Scientist: The target is a bacterial RidA family protein: MARKGRSIHVDGVQHGAPIPFGARVGNMIFSSGILGADPATGKVPEDLESQCEFAFANMKTMVENAGGDISGIGKITVYMKDRSQRDAVNKPWLEMFPDEDDRPARHAIEYDAFPPGVLVQLEMICVVE

The starting design is this minibinder: SEHEAELARMEAALERFEPNMMEQFAEVERVRSEENGGKGAKLTEADYDFMYAMPGLFNMLLQQYERAKA

Predicted structure:
């Protein structure tokens, strides 16, 4: 029997798009894009450093809302407009994962098709226990 | 009280989020329309991701607010 209903949709919001917020398969959560928007305002700030700080904070919020914690994150993919600016990603990354023996896998991909003003986007895979 | 102050901050954030989100969506459409010679916006895949990820963030905040209020 083929699995159905893996898409994660957000209650109370109607979506006309074919793209879910994430997907759940067993106890694993697969996110769609996680943006560096300021949760207090809904604005994506102009600078890369702030976008990175917000993106990591928003990722943590997503995981916590699902009943997990950041220790369950197994992989983070970082989409960057300019991959040479990885120091901006590294700052919140090292703050969140300071133990070099206890970090998720990470892969950075250069991505030029972002909407205006967007410089970074995360996606992640998390195990929720 | 601290609880009442926290709820007020969450309410203010939710109130600001949606109009700011819609302004940013409109800016994407404007830019893509200009790139297409004013013949309507041709959105990229990342534009669609943006336009659906932002409501997702809004609803995460809404869920946090509803839990705090309960």
């Amino acid at each position: 029997m083929a699995r159905k209903g893996r898409s994660i949709h957000v209650d109370g919001v109607q979506h006309g798009a074919p793209i879910p917020f994430g997907a759940r398969v067993g106890n694993m959560i697969f996110s769609s894009g996680i943006l560096g928007a300021d949760p207090a305002t809904g604005k994506v700030p102009e600078d890369l450093e702030s976008q990175c700080e917000f993106a990591f904070a928003n990722m943590k919020t997503m995981v916590e809302n699902a009943g997990g914690d950041i220790s369950g994150i197994g992989k983070i993919t970082v989409y960057m407009k300019d991959r040479s600016q990885r120091d901006a990603v590294n700052k919140p990354w090292l703050e969140m994962f300071p133990d070099e023996d206890d970090r998720p896998a990470r892969h950075a991909i250069e991505y030029d098709a972002f909407p205006p003003g967007v410089l970074v986007q995360l996606e992640m895979i998390c195990v929720v226990e | 009280s601290e609880h009442e102050a926290e709820l007020a901050r969450m309410e203010a954030a939710l109130e600001r989020f949606e109009p700011n989100m819609m302004e940013q969506f409109a800016e994407v459409e404007r830019v893509r329309s200009e790139e297409n010679g004013g013949k309507g916006a041709k959105l990229t895949e990342a534009d669609y991701d943006f336009m659906y990820a932002m409501p997702g963030l809004f609803n995460m905040l809404l869920q946090q607010y509803e839990r705090a209020k309960a």

Colleague: The structures and binding effects discussed here are all computed predictions, not experimental measurements.

Scientist: The first variant is A13S. In the binder's first helix, Ala13 rests against the target's Ala40. What happens?

Colleague: It is predicted to be tolerated, with no clear gain. Serine keeps the Ala40 contact, probably because it is nearly as small as alanine. The starting design remains the current lead.

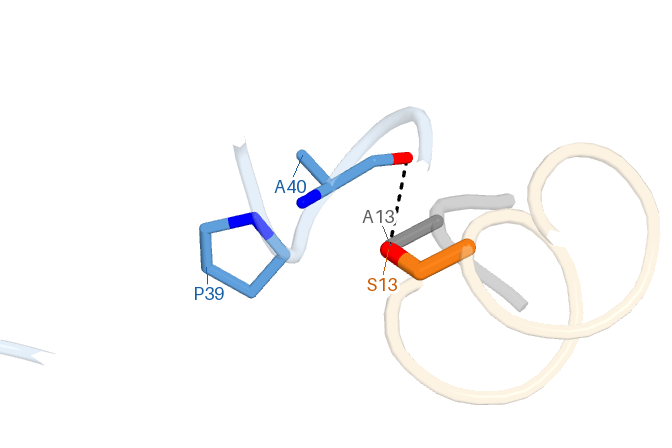
A13S beside target Pro39 and Ala40, with the old side chain gray, the new one orange and target residues blue. These views use one predicted model apiece and draw its polar contacts as dashes; some don't hold up in repeat predictions, and the text doesn't count them.

Scientist: What about R16F? Arg16, on the same helix, hydrogen-bonds to the backbone of target Ala40.

Colleague: That is expected to reduce affinity. Phenylalanine only grazes Ala40 and Thr41 and cannot donate a side-chain hydrogen bond. Binder Phe17 gains contact with target Pro39, and binder Arg67 with target Asn65, but these apparently do not make up for the lost bond.

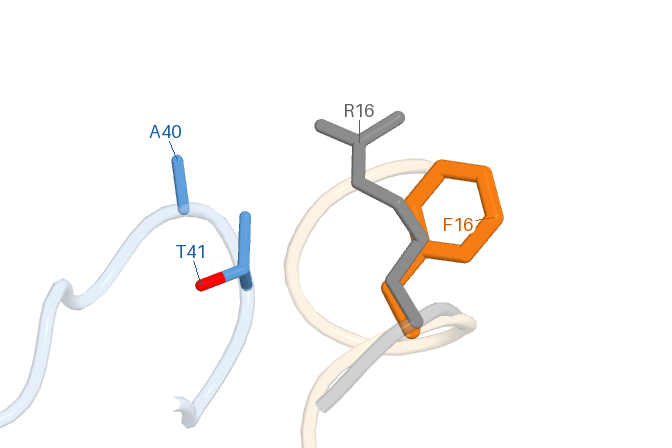
R16F with target Ala40 and Thr41.

Scientist: Next come N20D, R32M and R67L together. Asn20 hydrogen-bonds to the target's Thr41 backbone and lies against its Lys43. Arg32 bonds to the target's Phe114 backbone, while Arg67, in the second helix, just brushes target Asn65.

Colleague: The predicted effect is strongly negative, and no reliable bound arrangement emerges. All three mutations remove side-chain hydrogen-bond donors, which could matter against an exposed backbone, but their individual effects cannot be separated.

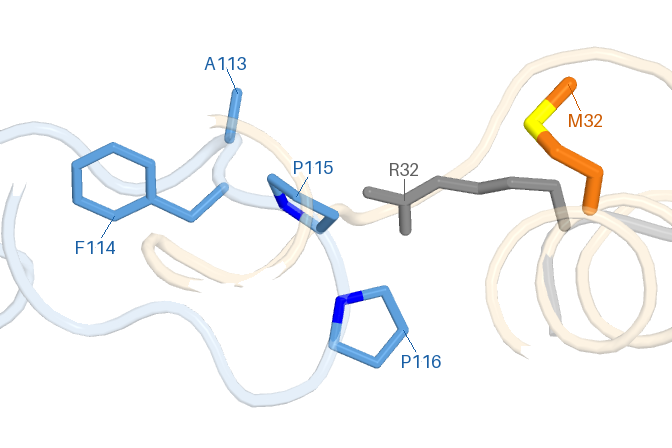
R32M overlaid on the lead's pose, with target Ala113, Phe114, Pro115 and Pro116.

Scientist: And F58Y? Phe58, in the binder's second helix, has no consistent contact with the target.

Colleague: The prediction is essentially neutral. Tyrosine reaches target His15, and neighboring binder Leu57 picks up target Leu35. These added contacts bring no evident benefit, so the mutation is not kept.

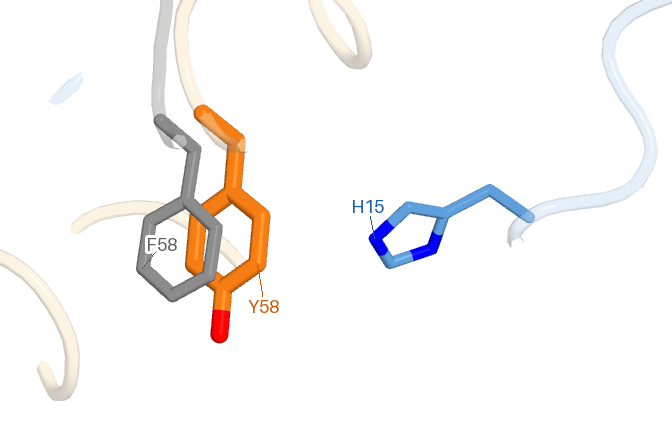
F58Y with target His15.

Scientist: Glu45, on that helix, also lacks a lasting target contact. How does E45I fare?

Colleague: It is predicted to be tolerated, leaving the current lead in place. Isoleucine only skims target Tyr111, probably burying too little surface for its hydrophobicity to count.

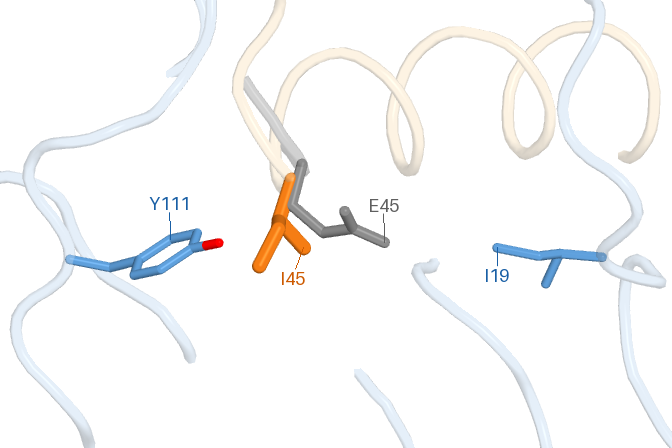
E45I with target Ile19 and Tyr111.

Scientist: Suppose we combine E2A, A13S and Q64M. Glu2 has no regular target contact, Ala13 touches target Ala40, and Gln64, in the second helix, lies against target Thr61.

Colleague: This variant is predicted to be advantageous and becomes the current lead, with all three mutations carried forward. Ala2 makes no steady contact, Ser13 stays against Ala40, and Met64 spans target Thr61 and Asn65. Binder Phe17 adds target Pro39 and Thr41 to its Gly42 contact, and binder Met60 now nestles against Asn65. Methionine's flexible, nonpolar chain may suit the surface of that target helix, but this variant alone cannot assign the credit.

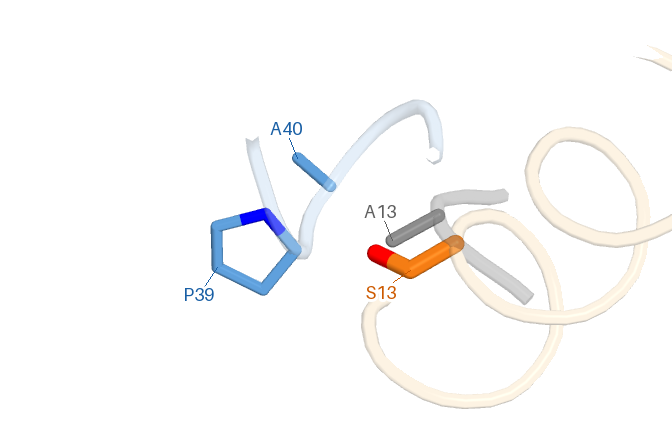
A13S in the combined variant, with target Pro39 and Ala40.

Scientist: From there, what do F17W, L62I and R67E do? Phe17 covers the target loop at Pro39, Thr41 and Gly42. Leu62 has no steady partner on the target, and Arg67 now hydrogen-bonds to target Asn65.

Colleague: Together they are expected to reduce affinity sharply, leaving no dependable model of the complex. Tryptophan may be too bulky for the loop, glutamate reverses the charge of a hydrogen-bond donor, and isoleucine suits a helix less well than leucine. Any of these could contribute.

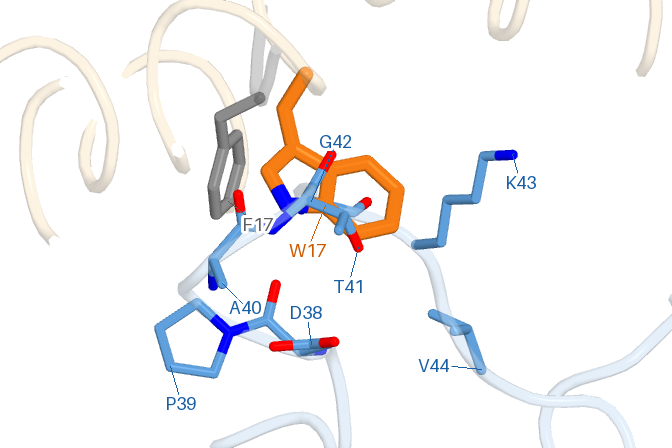
F17W overlaid on the lead's pose, with the target loop from Asp38 to Val44.

Scientist: Take S13K, N20P and D49K. Ser13 touches target Ala40, Asn20 bonds to the target's Thr41 backbone and meets its Lys43, and Asp49 has only a glancing contact with target Tyr111.

Colleague: The combination is predicted to be severely damaging, and the binder cannot be placed with confidence. Proline would remove the asparagine's hydrogen bond and could bend the first helix, while lysine might crowd Ala40. Neither explanation is isolated, and the charge reversal at 49 may also matter.

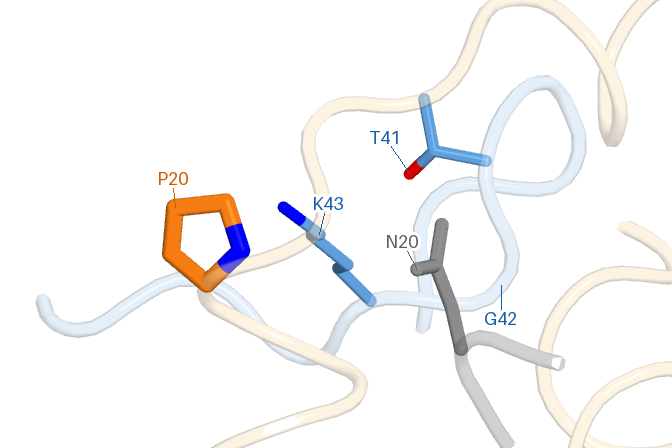
N20P overlaid on the lead's pose, with target Thr41, Gly42 and Lys43.

Scientist: What if S13A alone restores the original residue where Ser13 meets target Ala40?

Colleague: The predicted effect is negative, so serine stays. Alanine still touches Ala40, and binder Met54 even gains target Gly42, so the contacts do not explain the decline. Serine made no clear difference in the starting design but is favored alongside Ala2 and Met64, which suggests its value depends on the surrounding sequence.

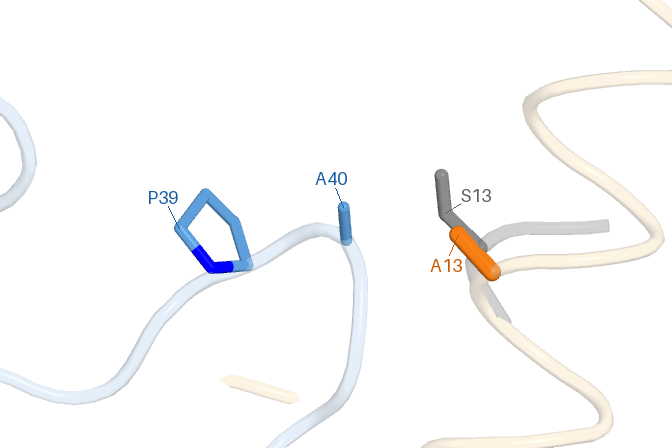
S13A with target Pro39 and Ala40.

Scientist: How about F17N alone, replacing the ring that lies over target Pro39, Thr41 and Gly42?

Colleague: A large loss of affinity is expected, with no trustworthy binding pose. Proline and glycine offer surfaces that a flat ring can cover closely, and a short, polar asparagine probably cannot do the same. Because this is a single mutation, it points directly to the importance of Phe17.

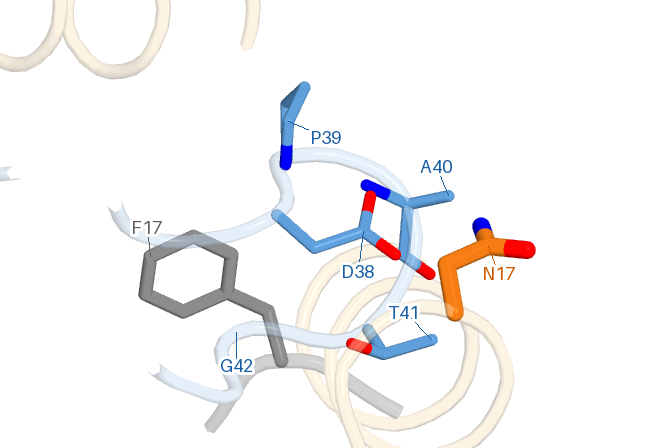
F17N overlaid on the lead's pose, with target Asp38 through Gly42.

Scientist: Now consider S13E, F50L and M60L. Ser13 sits against target Ala40. In the second helix, Phe50 contacts the target's Leu35, Pro115 and Val118, and Met60 contacts its Phe21, Thr61, Met62 and Asn65.

Colleague: This variant is predicted to be highly damaging, and its placement on the target is uncertain. Leucine preserves hydrophobicity but has neither phenylalanine's breadth nor methionine's reach, so both sites may be poorly filled. A larger, charged residue at 13 could be responsible too.

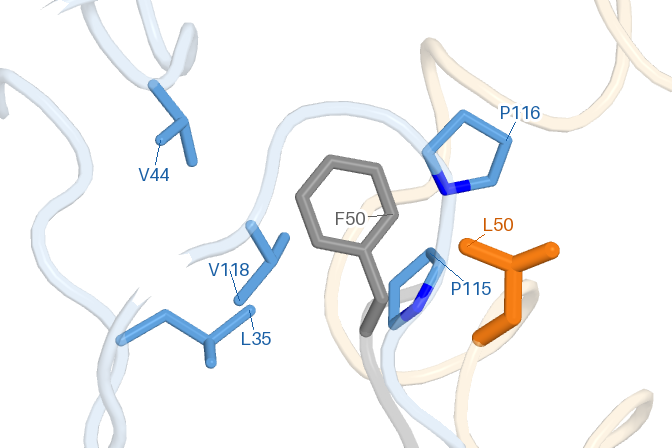
F50L with target Leu35, Val44, Pro115, Pro116 and Val118.

Scientist: Asp47, in the second helix, makes only faint contact with target Pro115. What does D47F do?

Colleague: Its predicted effect is strongly negative, and no convincing complex forms. The faint original contact does not explain so large a change. The ring might crowd the Pro115 loop, or the aspartate might help stabilize the binder's own fold.

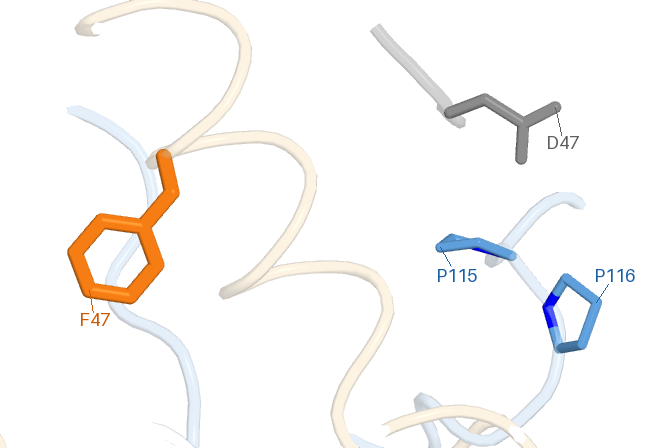
D47F overlaid on the lead's pose, with target Pro115 and Pro116.

Scientist: And M22W, N59T and M60W? Neither Met22 nor Asn59 steadily touches the target in the current lead, whereas Met60 sits among target Phe21, Thr61, Met62 and Asn65.

Colleague: They are expected to reduce affinity greatly, with no well-defined binding arrangement. A rigid tryptophan may not fit where methionine does. The other two mutations could also disturb the binder's helices, so the cause remains open.

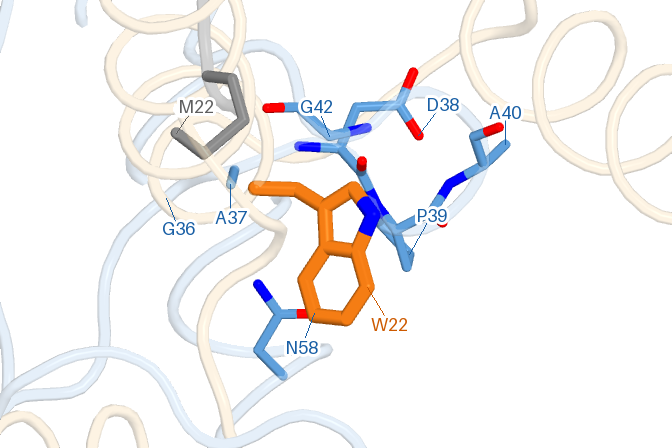
M22W overlaid on the lead's pose, with target Gly36 through Ala40, Gly42 and Asn58.

Scientist: What about P55K? Pro55 sits within the second helix and has no persistent target contact.

Colleague: It is expected to enhance affinity substantially, and this variant becomes the current lead. Lys55 lies against target His15 and Ala17. Binder Glu18 now touches and hydrogen-bonds to His15, and binder Met21 also meets it, although binder Val28 loses target Pro115. Lysine's long chain probably supplies a surface for the His15 loop to rest on. Removing proline may also let the helix adopt a better shape, and this mutation cannot distinguish the two explanations.

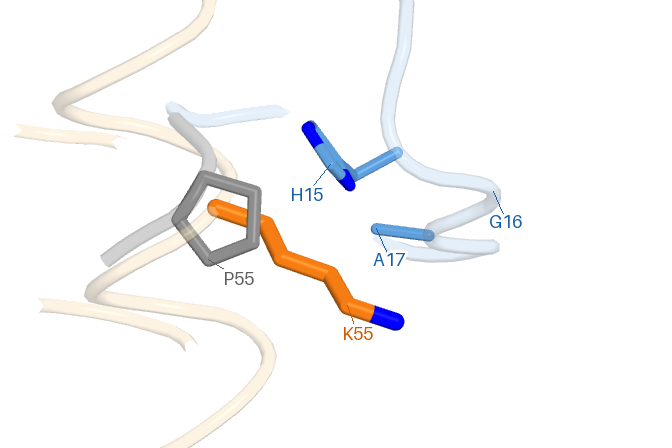
P55K with target His15, Gly16 and Ala17.

Scientist: With Lys55 in place, consider F17R, F58H and Q63N. Phe17 covers target Pro39, Thr41 and Gly42, and Phe58 now touches target His15. Gln63 meets target Val10 and hydrogen-bonds to target Asn65.

Colleague: The set is predicted to be very damaging and yields no credible pose. Losing the ring at 17 would be consistent with F17N. However, histidine also makes position 58 more polar, and the shorter asparagine may not reach Gln63's partners, so no single mutation can be blamed.

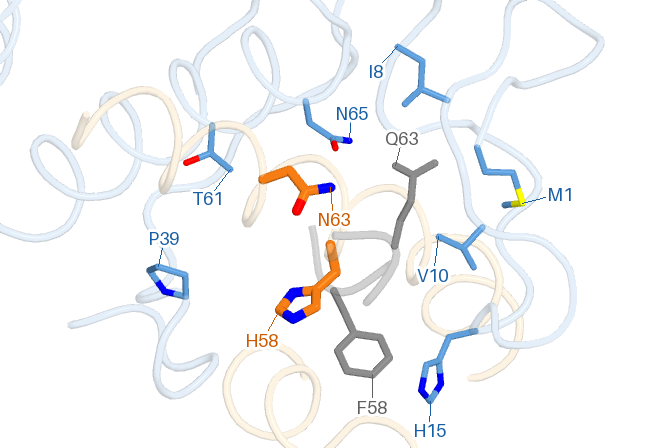
Q63N and F58H overlaid on the lead's pose, with target residues including Val10, His15 and Asn65.

Scientist: What happens with S13D, E18D and M60Q? Ser13 touches target Ala40, Glu18 bonds to target His15, and Met60 lies against the target's Phe21, Thr61, Met62 and Asn65.

Colleague: The predicted effect is again strongly negative, with the binder's position unresolved. Aspartate at 18 may fall short of His15, glutamine brings a polar amide into a partly hydrophobic site, and position 13 gains a charge. Their shares of the loss are unknown.

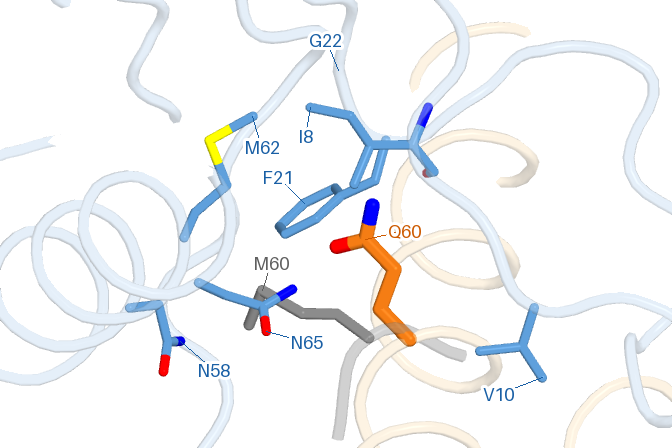
M60Q overlaid on the lead's pose, with target residues including Phe21, Met62 and Asn65.

Scientist: Which design comes out best overall?

Colleague: The one carrying E2A, A13S, P55K and Q64M, which is predicted to bind far better than the start and has a confidently modelled interface: SAHEAELARMEASLERFEPNMMEQFAEVERVRSEENGGKGAKLTEADYDFMYAMKGLFNMLLQMYERAKA

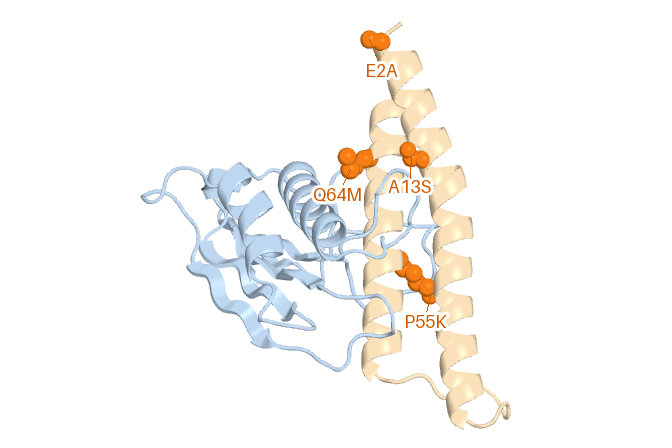
The final complex, with the target pale blue, the binder pale orange and side chains that differ from the start as orange spheres.

Scientist: So what does this target want from a binder?

Colleague: Along the target's Pro39 to Val44 loop, the predictions favor the aromatic Phe17, flanked by Arg16, Asn20 and Gln24, which hydrogen-bond to the target backbone. Single mutations support Phe17 and Arg16 most directly, and favor a small serine at 13 once Ala2 and Met64 are present.

At the target's His15 loop, they favor lysine over proline at binder position 55, with Glu18 providing a hydrogen bond and Met21 and Phe58 adding contact. The binder's second helix also presents nonpolar side chains: Phe50, Ala53 and Met54 around target Leu35, and the flexible Met60 and Met64 against the target helix bearing Thr61 and Asn65. Binder Gln63 and Arg67 add hydrogen bonds to Asn65.

The predictions argue against a small polar residue at 17 and against phenylalanine at 16 or 47. Charged residues at 13 and replacements at 20, 50 or 60 also look risky, though they appear only in combinations. Extra hydrophobic surface that merely grazes the target, as at 45, brings no predicted gain.